# Editing a minibinder against a lipoyl-binding domain-containing protein

The target is a lipoyl-binding domain-containing protein from Thermotogota.

Target sequence: MLKKFKVKVNGKEYIVEVEELHETKTEAISTPKSQMTTTPSSKPVAEKTAVEKAEKKGTSPAGGSLVAPMTGIILEVFVSPGDHVNQGDKVVIMEAMKMENSVLSDRDGIVKEVLIKKGDNINAGDVMITFE

Starting minibinder: SNFLYVEGGTFYFDFDAEKIRREFKDPEEAIREMERRRRMLNRRMQKYVKGPKAQAIMFKILQDMQRIIEEERRRANN

Every structure and every effect on binding described here comes from computation rather than experiment.

## Round 1: Phe11→Leu, Gly51→Thr, Leu62→Met

On the binder, Phe11 in the second strand packs against target Leu2 and Phe5, loop residue Gly51 grazes target Glu20, and Leu62 in the third helix meets target Met97.

The prediction is essentially unchanged, so the starting design remains the baseline. Leu11 keeps the packing and backbone hydrogen bonds, suggesting that an aromatic ring is dispensable here. Thr51 reaches target Glu19, and Met62 shifts to target Met99.

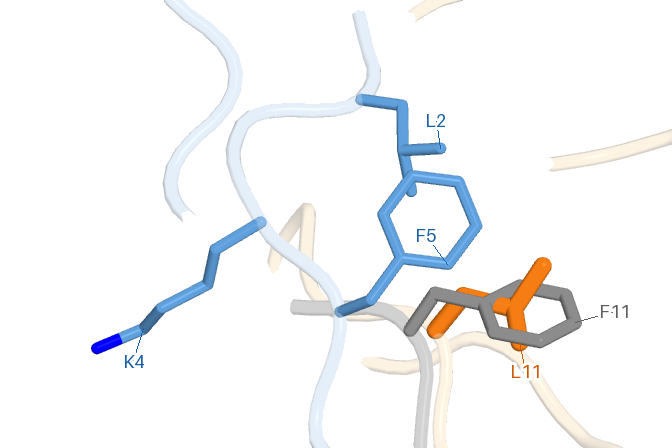
Phe11→Leu beside target Leu2, Lys4 and Phe5, with the old side chain gray, the new one orange and target residues blue. Dashes in these pictures mark polar contacts in a single prediction; the text goes by what most predictions agree on, which may be fewer bonds.

## Round 2: Phe11→Leu, Arg38→Met, Gln63→Met

Phe11→Leu now accompanies edits in the second and third helices. Arg38 touches target Met97 and Met99 and hydrogen-bonds to the Met97 backbone; Gln63 also rests on Met97.

A predicted gain makes this the new baseline. Leu11 again preserves its contacts, Met38 keeps only target Met99, and Met63 stays on target Met97. Nonpolar partners plausibly suit these methionines, though no single edit can be credited.

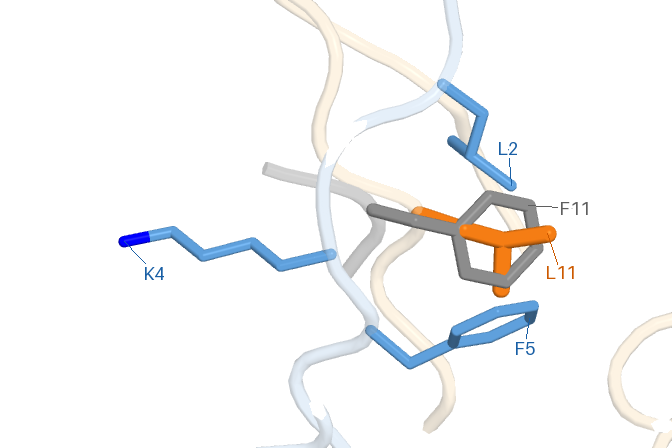
Phe11→Leu with target Leu2, Lys4 and Phe5.

## Round 3: Lys50→Arg, Gln55→Met

Loop residue Lys50 brushes target Gly88 and Leu104. Gln55, in the third helix, packs on Leu104 and hydrogen-bonds to the target backbone there and at Ser102.

The variant comes out behind in the prediction and is dropped. Arg50 remains peripheral, while Met55 keeps the packing without the hydrogen bonds, whose loss may explain the result.

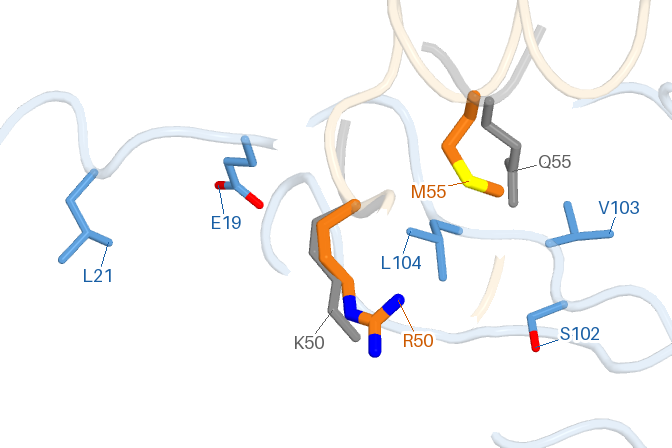
Gln55→Met and Lys50→Arg with target Glu19, Leu21, Ser102, Val103 and Leu104.

## Round 4: Tyr48→Asp, Gln66→His

Tyr48, in the second helix, lies against target Leu2, Phe5 and Val18. Gln66, in the third, touches target Met97.

By the model, this design is more likely to bind, and both edits enter the baseline. Asp48 and His66 keep their predecessors' partners. The contacts do not explain the gain, particularly with aspartate beside a nonpolar patch.

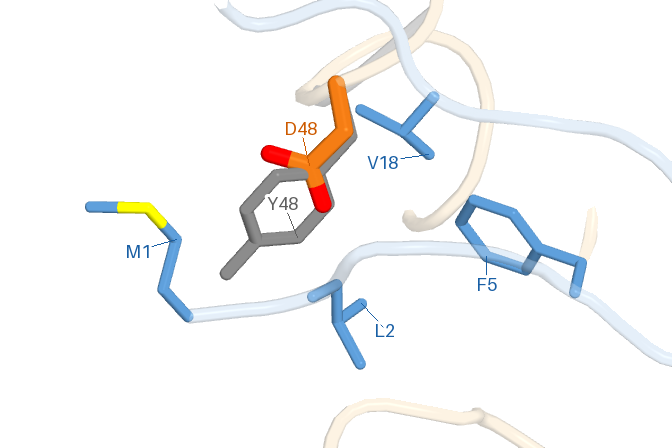
Tyr48→Asp with target Met1, Leu2, Phe5 and Val18.

## Round 5: Arg44→Glu, Leu62→Met

Arg44, in the second helix, only skims target Leu2 and Phe5. Leu62 now contacts both Met97 and Met99 of the target.

Predicted binding holds level, and the baseline stands. Glu44 remains marginal and Met62 retains both methionines, consistent with a charge reversal at the rim and a conservative swap being tolerated.

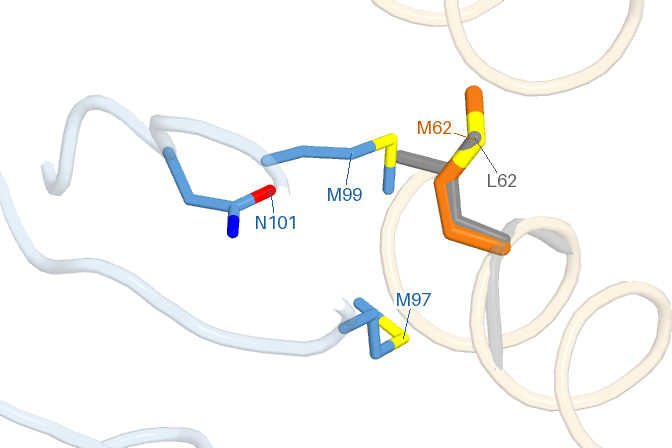
Leu62→Met with target Met97, Met99 and Asn101.

## Round 6: Asp16→Asn, Lys25→Pro, Leu62→Met

Among the binder's loop residues, Asp16 lightly touches target Asn10 and Lys25 has no stable partner. Leu62 sits against target Met97 and Met99.

The result is a predicted loss, and the edits are discarded. The loops gain no contacts, and Met62 keeps only target Met97. Since Met62 appeared in two neutral variants, the loop edits are more suspect, perhaps through an altered backbone shape.

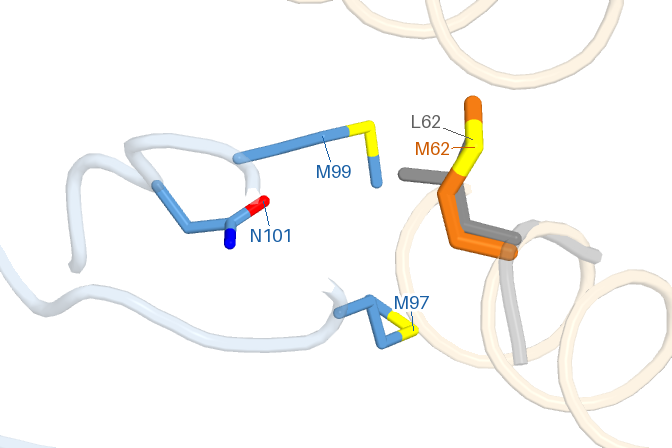
Leu62→Met near target Met97, Met99 and Asn101.

## Round 7: Met38→Ile, Pro52→Asp, Leu62→Gln

Met38 packs on target Met99, and Leu62 on target Met97 and Met99. Pro52, at the start of the third helix, meets target Gln87 and Asp106.

This variant falls far behind the baseline in the prediction. Ile38 and Asp52 have no lasting contacts, Gln62 retains only target Met99, and binder Gln55 releases target Leu104. Lost packing probably contributes, as might repulsion between Asp52 and target Asp106.

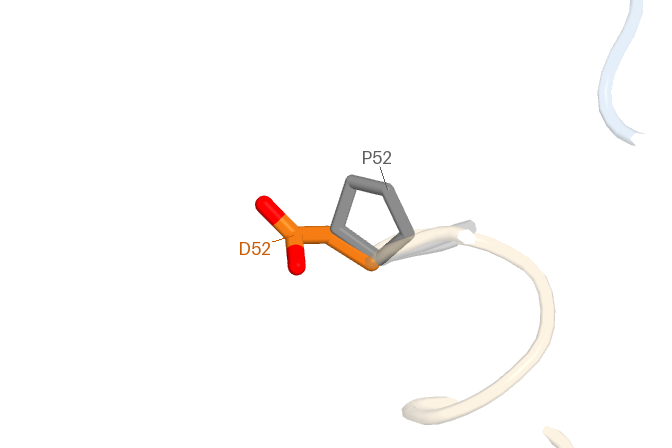
Pro52→Asp, with the old binder laid onto the new pose and no target residue near enough to draw.

## Round 8: Leu62→Phe, His66→Gly

Both third-helix residues touch target Met97, and Leu62 also reaches target Met99.

The model finds the variant less likely to bind, so the baseline stays. Phe62 contacts only Met99, and Gly66 scarcely reaches Met97. The ring may fit poorly, and glycine may loosen the helix.

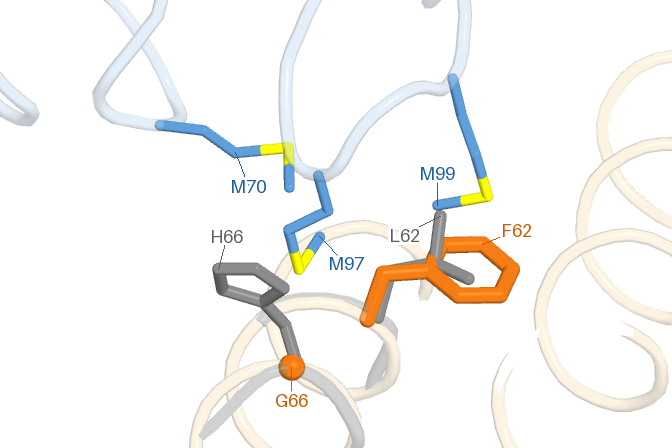
Leu62→Phe and His66→Gly with target Met70, Met97 and Met99, the old binder laid onto the new pose.

## Round 9: Gln46→Ile, Met63→Phe

Gln46, in the second helix, hydrogen-bonds to the backbone of target Glu100, while Met63 rests on target Met97.

A predicted loss leaves the baseline in place. Ile46 trades the hydrogen bond for packing on target Ser102 and Leu104, and Phe63 nearly loses Met97. Either change could be responsible.

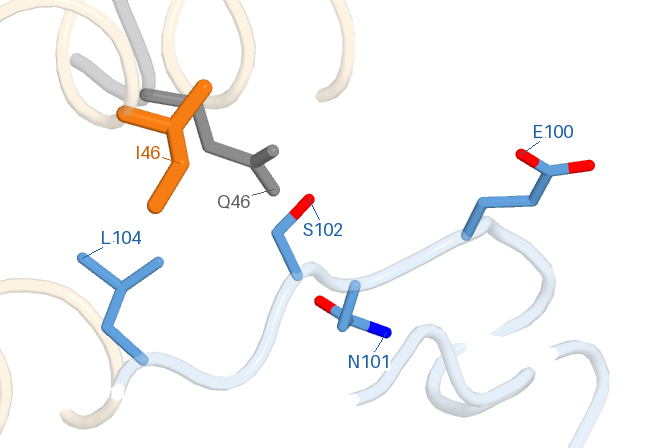
Gln46→Ile with target Glu100, Asn101, Ser102 and Leu104.

## Round 10: Gln46→Tyr, Asp64→Pro

Gln46 bonds to the target backbone at Glu100, and Asp64, midway along the third helix, hydrogen-bonds to target Tyr14.

The predicted loss is large, and neither edit is kept. Tyr46 packs on target Ser102 and bonds to its backbone, but Pro64 loses the bond to Tyr14, and binder Ile57 leaves that ring too. Proline likely distorts the helix.

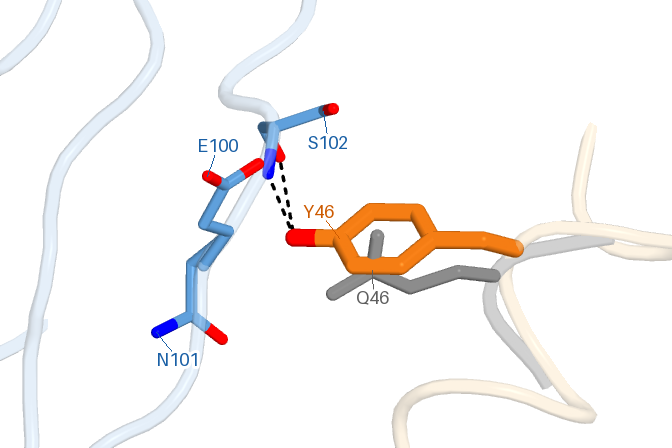
Gln46→Tyr with target Glu100, Asn101 and Ser102.

## Round 11: Asp16→Leu, Glu35→Lys, Gln55→Leu

Asp16 grazes target Asn10, Glu35 in the second helix forms a salt bridge with target Lys98, and Gln55 packs on target Leu104 and bonds to its backbone.

By the model, binding is far less likely, and the baseline is retained. No reliable pose emerges, so new contacts cannot be read. Chemically, Lys35 could repel Lys98, and leucine's side chain cannot hydrogen-bond.

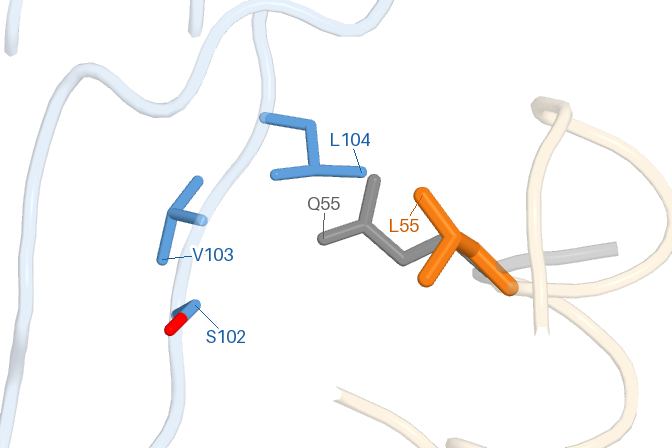
Gln55→Leu with target Ser102, Val103 and Leu104, the variant laid onto the earlier design's pose.

## Round 12: Arg39→Tyr, Leu41→Lys

In the second helix, Arg39 lies against target Met99 and Leu41 against target Val7.

The pair comes out far behind in the prediction and is set aside. Tyr39 keeps Met99, but Lys41 finds no steady partner. Introducing charge at a nonpolar packing site is the likelier cause.

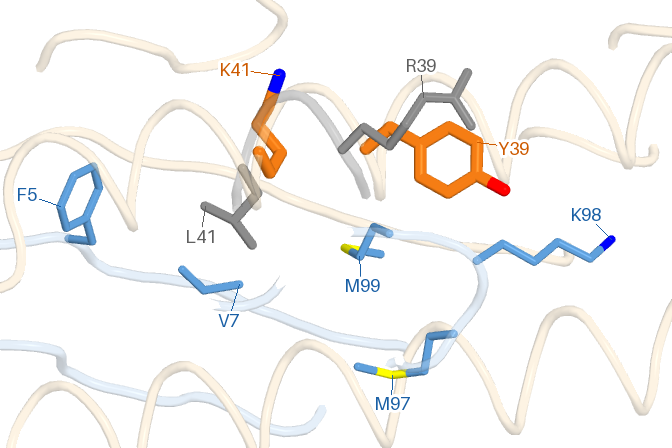
Arg39→Tyr and Leu41→Lys with target Phe5, Val7, Met97, Lys98 and Met99.

## Round 13: Asn42→Gln, Ala56→Arg

Asn42, in the second helix, packs on target Met99; Ala56, in the third, has no consistent target contact.

This variant comes out ahead in the prediction and becomes the baseline. Gln42 keeps Met99 and adds hydrogen bonds to target Asn101 and the Glu100 backbone, while binder Gln46 moves its bond to the target's Ser102 backbone. Glutamine's extra reach plausibly helps, although Arg56, still without a partner, could act indirectly.

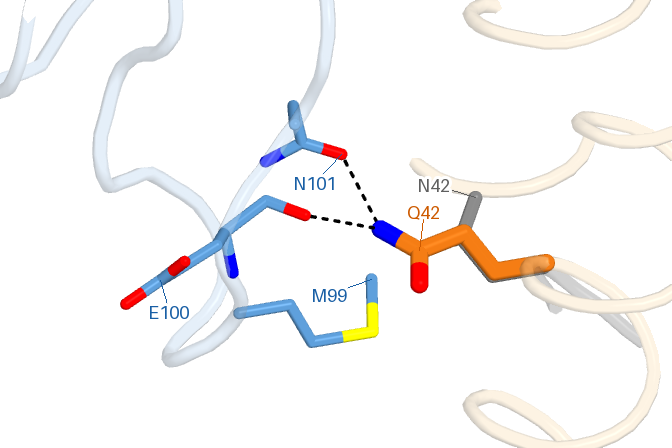
Asn42→Gln with target Met99, Glu100 and Asn101.

## Round 14: Asp14→Tyr, Gln55→Tyr, His66→Tyr

Asp14, in the second strand, packs on target Lys8. Gln55 holds target Leu104 through packing and a backbone bond, and His66 touches target Met97.

A large predicted loss rules out carrying these forward. The tyrosines keep those partners, with Tyr55 adding target Ser102 and Val103, and Tyr66 adding target Lys98. However, binder Glu35 loses its salt bridge and binder Ile57 leaves target Tyr14. The bulky rings may displace useful interactions.

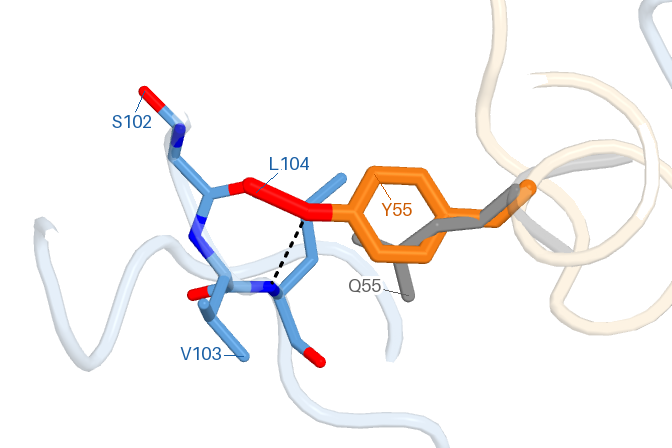
Gln55→Tyr with target Ser102, Val103 and Leu104.

## Round 15: Ala17→Gly, Asp48→Met, Phe59→Tyr

The backbone of Ala17, in the first helix, bonds to target Asn10. Asp48 touches target Phe5 and Val18, and Phe59, in the third helix, packs against target Pro69, Met70 and Asn101.

The variant trails the baseline by a wide margin in the prediction. Without a trustworthy pose, the cause remains open; glycine's flexibility and a crowded tyrosine hydroxyl are both candidates.

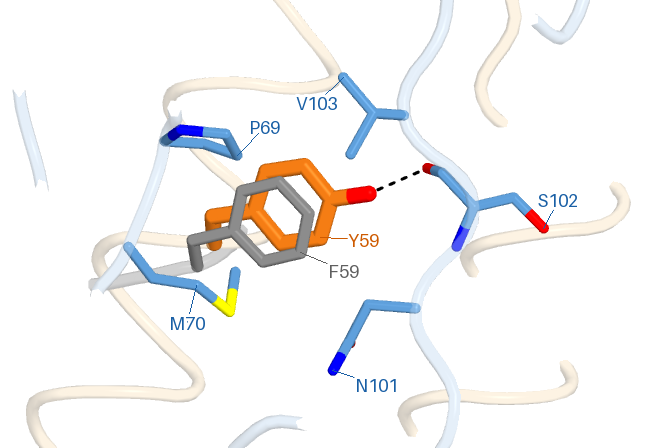
Phe59→Tyr with target Pro69, Met70, Asn101, Ser102 and Val103.

## Round 16: Asp14→Arg, Phe59→Leu

Asp14 lies beside target Lys8, and Phe59 spans target Pro69, Met70 and Asn101.

The model rates binding far less likely, and the baseline is unchanged. Arg14 still meets Lys8, now pairing like charges, while Leu59 no longer reaches Asn101. Repulsion and incomplete filling may both contribute.

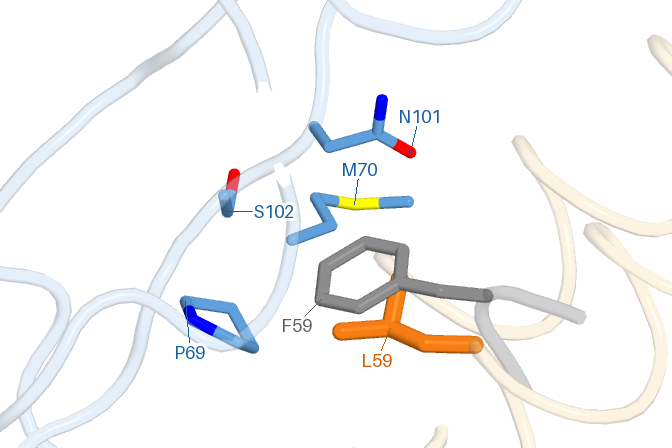
Phe59→Leu with target Pro69, Met70, Asn101 and Ser102.

## Round 17: Lys60→Arg, His66→Ser

In the third helix, Lys60 packs on target Tyr14 near the like-charged target Lys12, and His66 contacts target Met97.

There is no appreciable predicted change, so the baseline stands. Arg60 keeps Tyr14 without closely approaching Lys12, and Ser66 still touches Met97, suggesting that position 66 needs no ring.

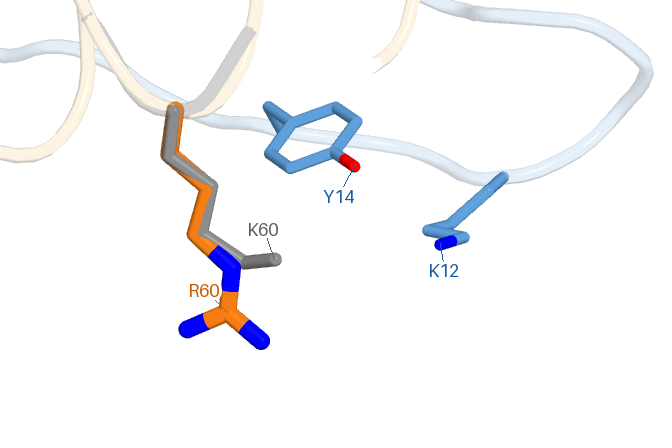
Lys60→Arg with target Lys12 and Tyr14.

## The resulting design

The best design is that of round 13, carrying Phe11→Leu, Arg38→Met, Asn42→Gln, Tyr48→Asp, Ala56→Arg, Gln63→Met and Gln66→His. It comes out far ahead of the start in the prediction, with a confidently modelled interface.

Final sequence: SNFLYVEGGTLYFDFDAEKIRREFKDPEEAIREMERRMRMLQRRMQKDVKGPKAQRIMFKILMDMHRIIEEERRRANN

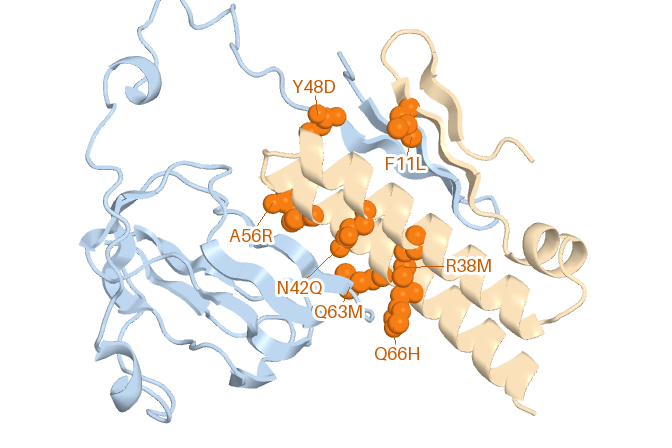
The final complex, with the target pale blue, the binder pale orange and side chains differing from the start as orange spheres.

## What the predictions favor

The modelled interface rests on backbone pairing between binder residues 9 to 17 and target residues 3 to 10, supported by nonpolar binder residues Leu11, Leu41, Met45, Ile57 and Ile61. Around target Met97 and Met99, the predictions favor flexible nonpolar side chains: methionine at binder positions 38 and 63, and leucine or methionine at 62. Phenylalanine at 59 appears to suit target Pro69, Met70 and Asn101.

Along target Glu100 to Leu104, glutamines at binder positions 42, 46 and 55 supply hydrogen bonds. Binder Glu35 complements target Lys98, and binder Asp64 bonds to target Tyr14.

Because edits came in groups, these preferences are inferences. The predictions discourage positive charge facing target Lys8 or Lys98, charge at binder position 41, proline or glycine within the third helix, and bulky rings added simply to make more contact.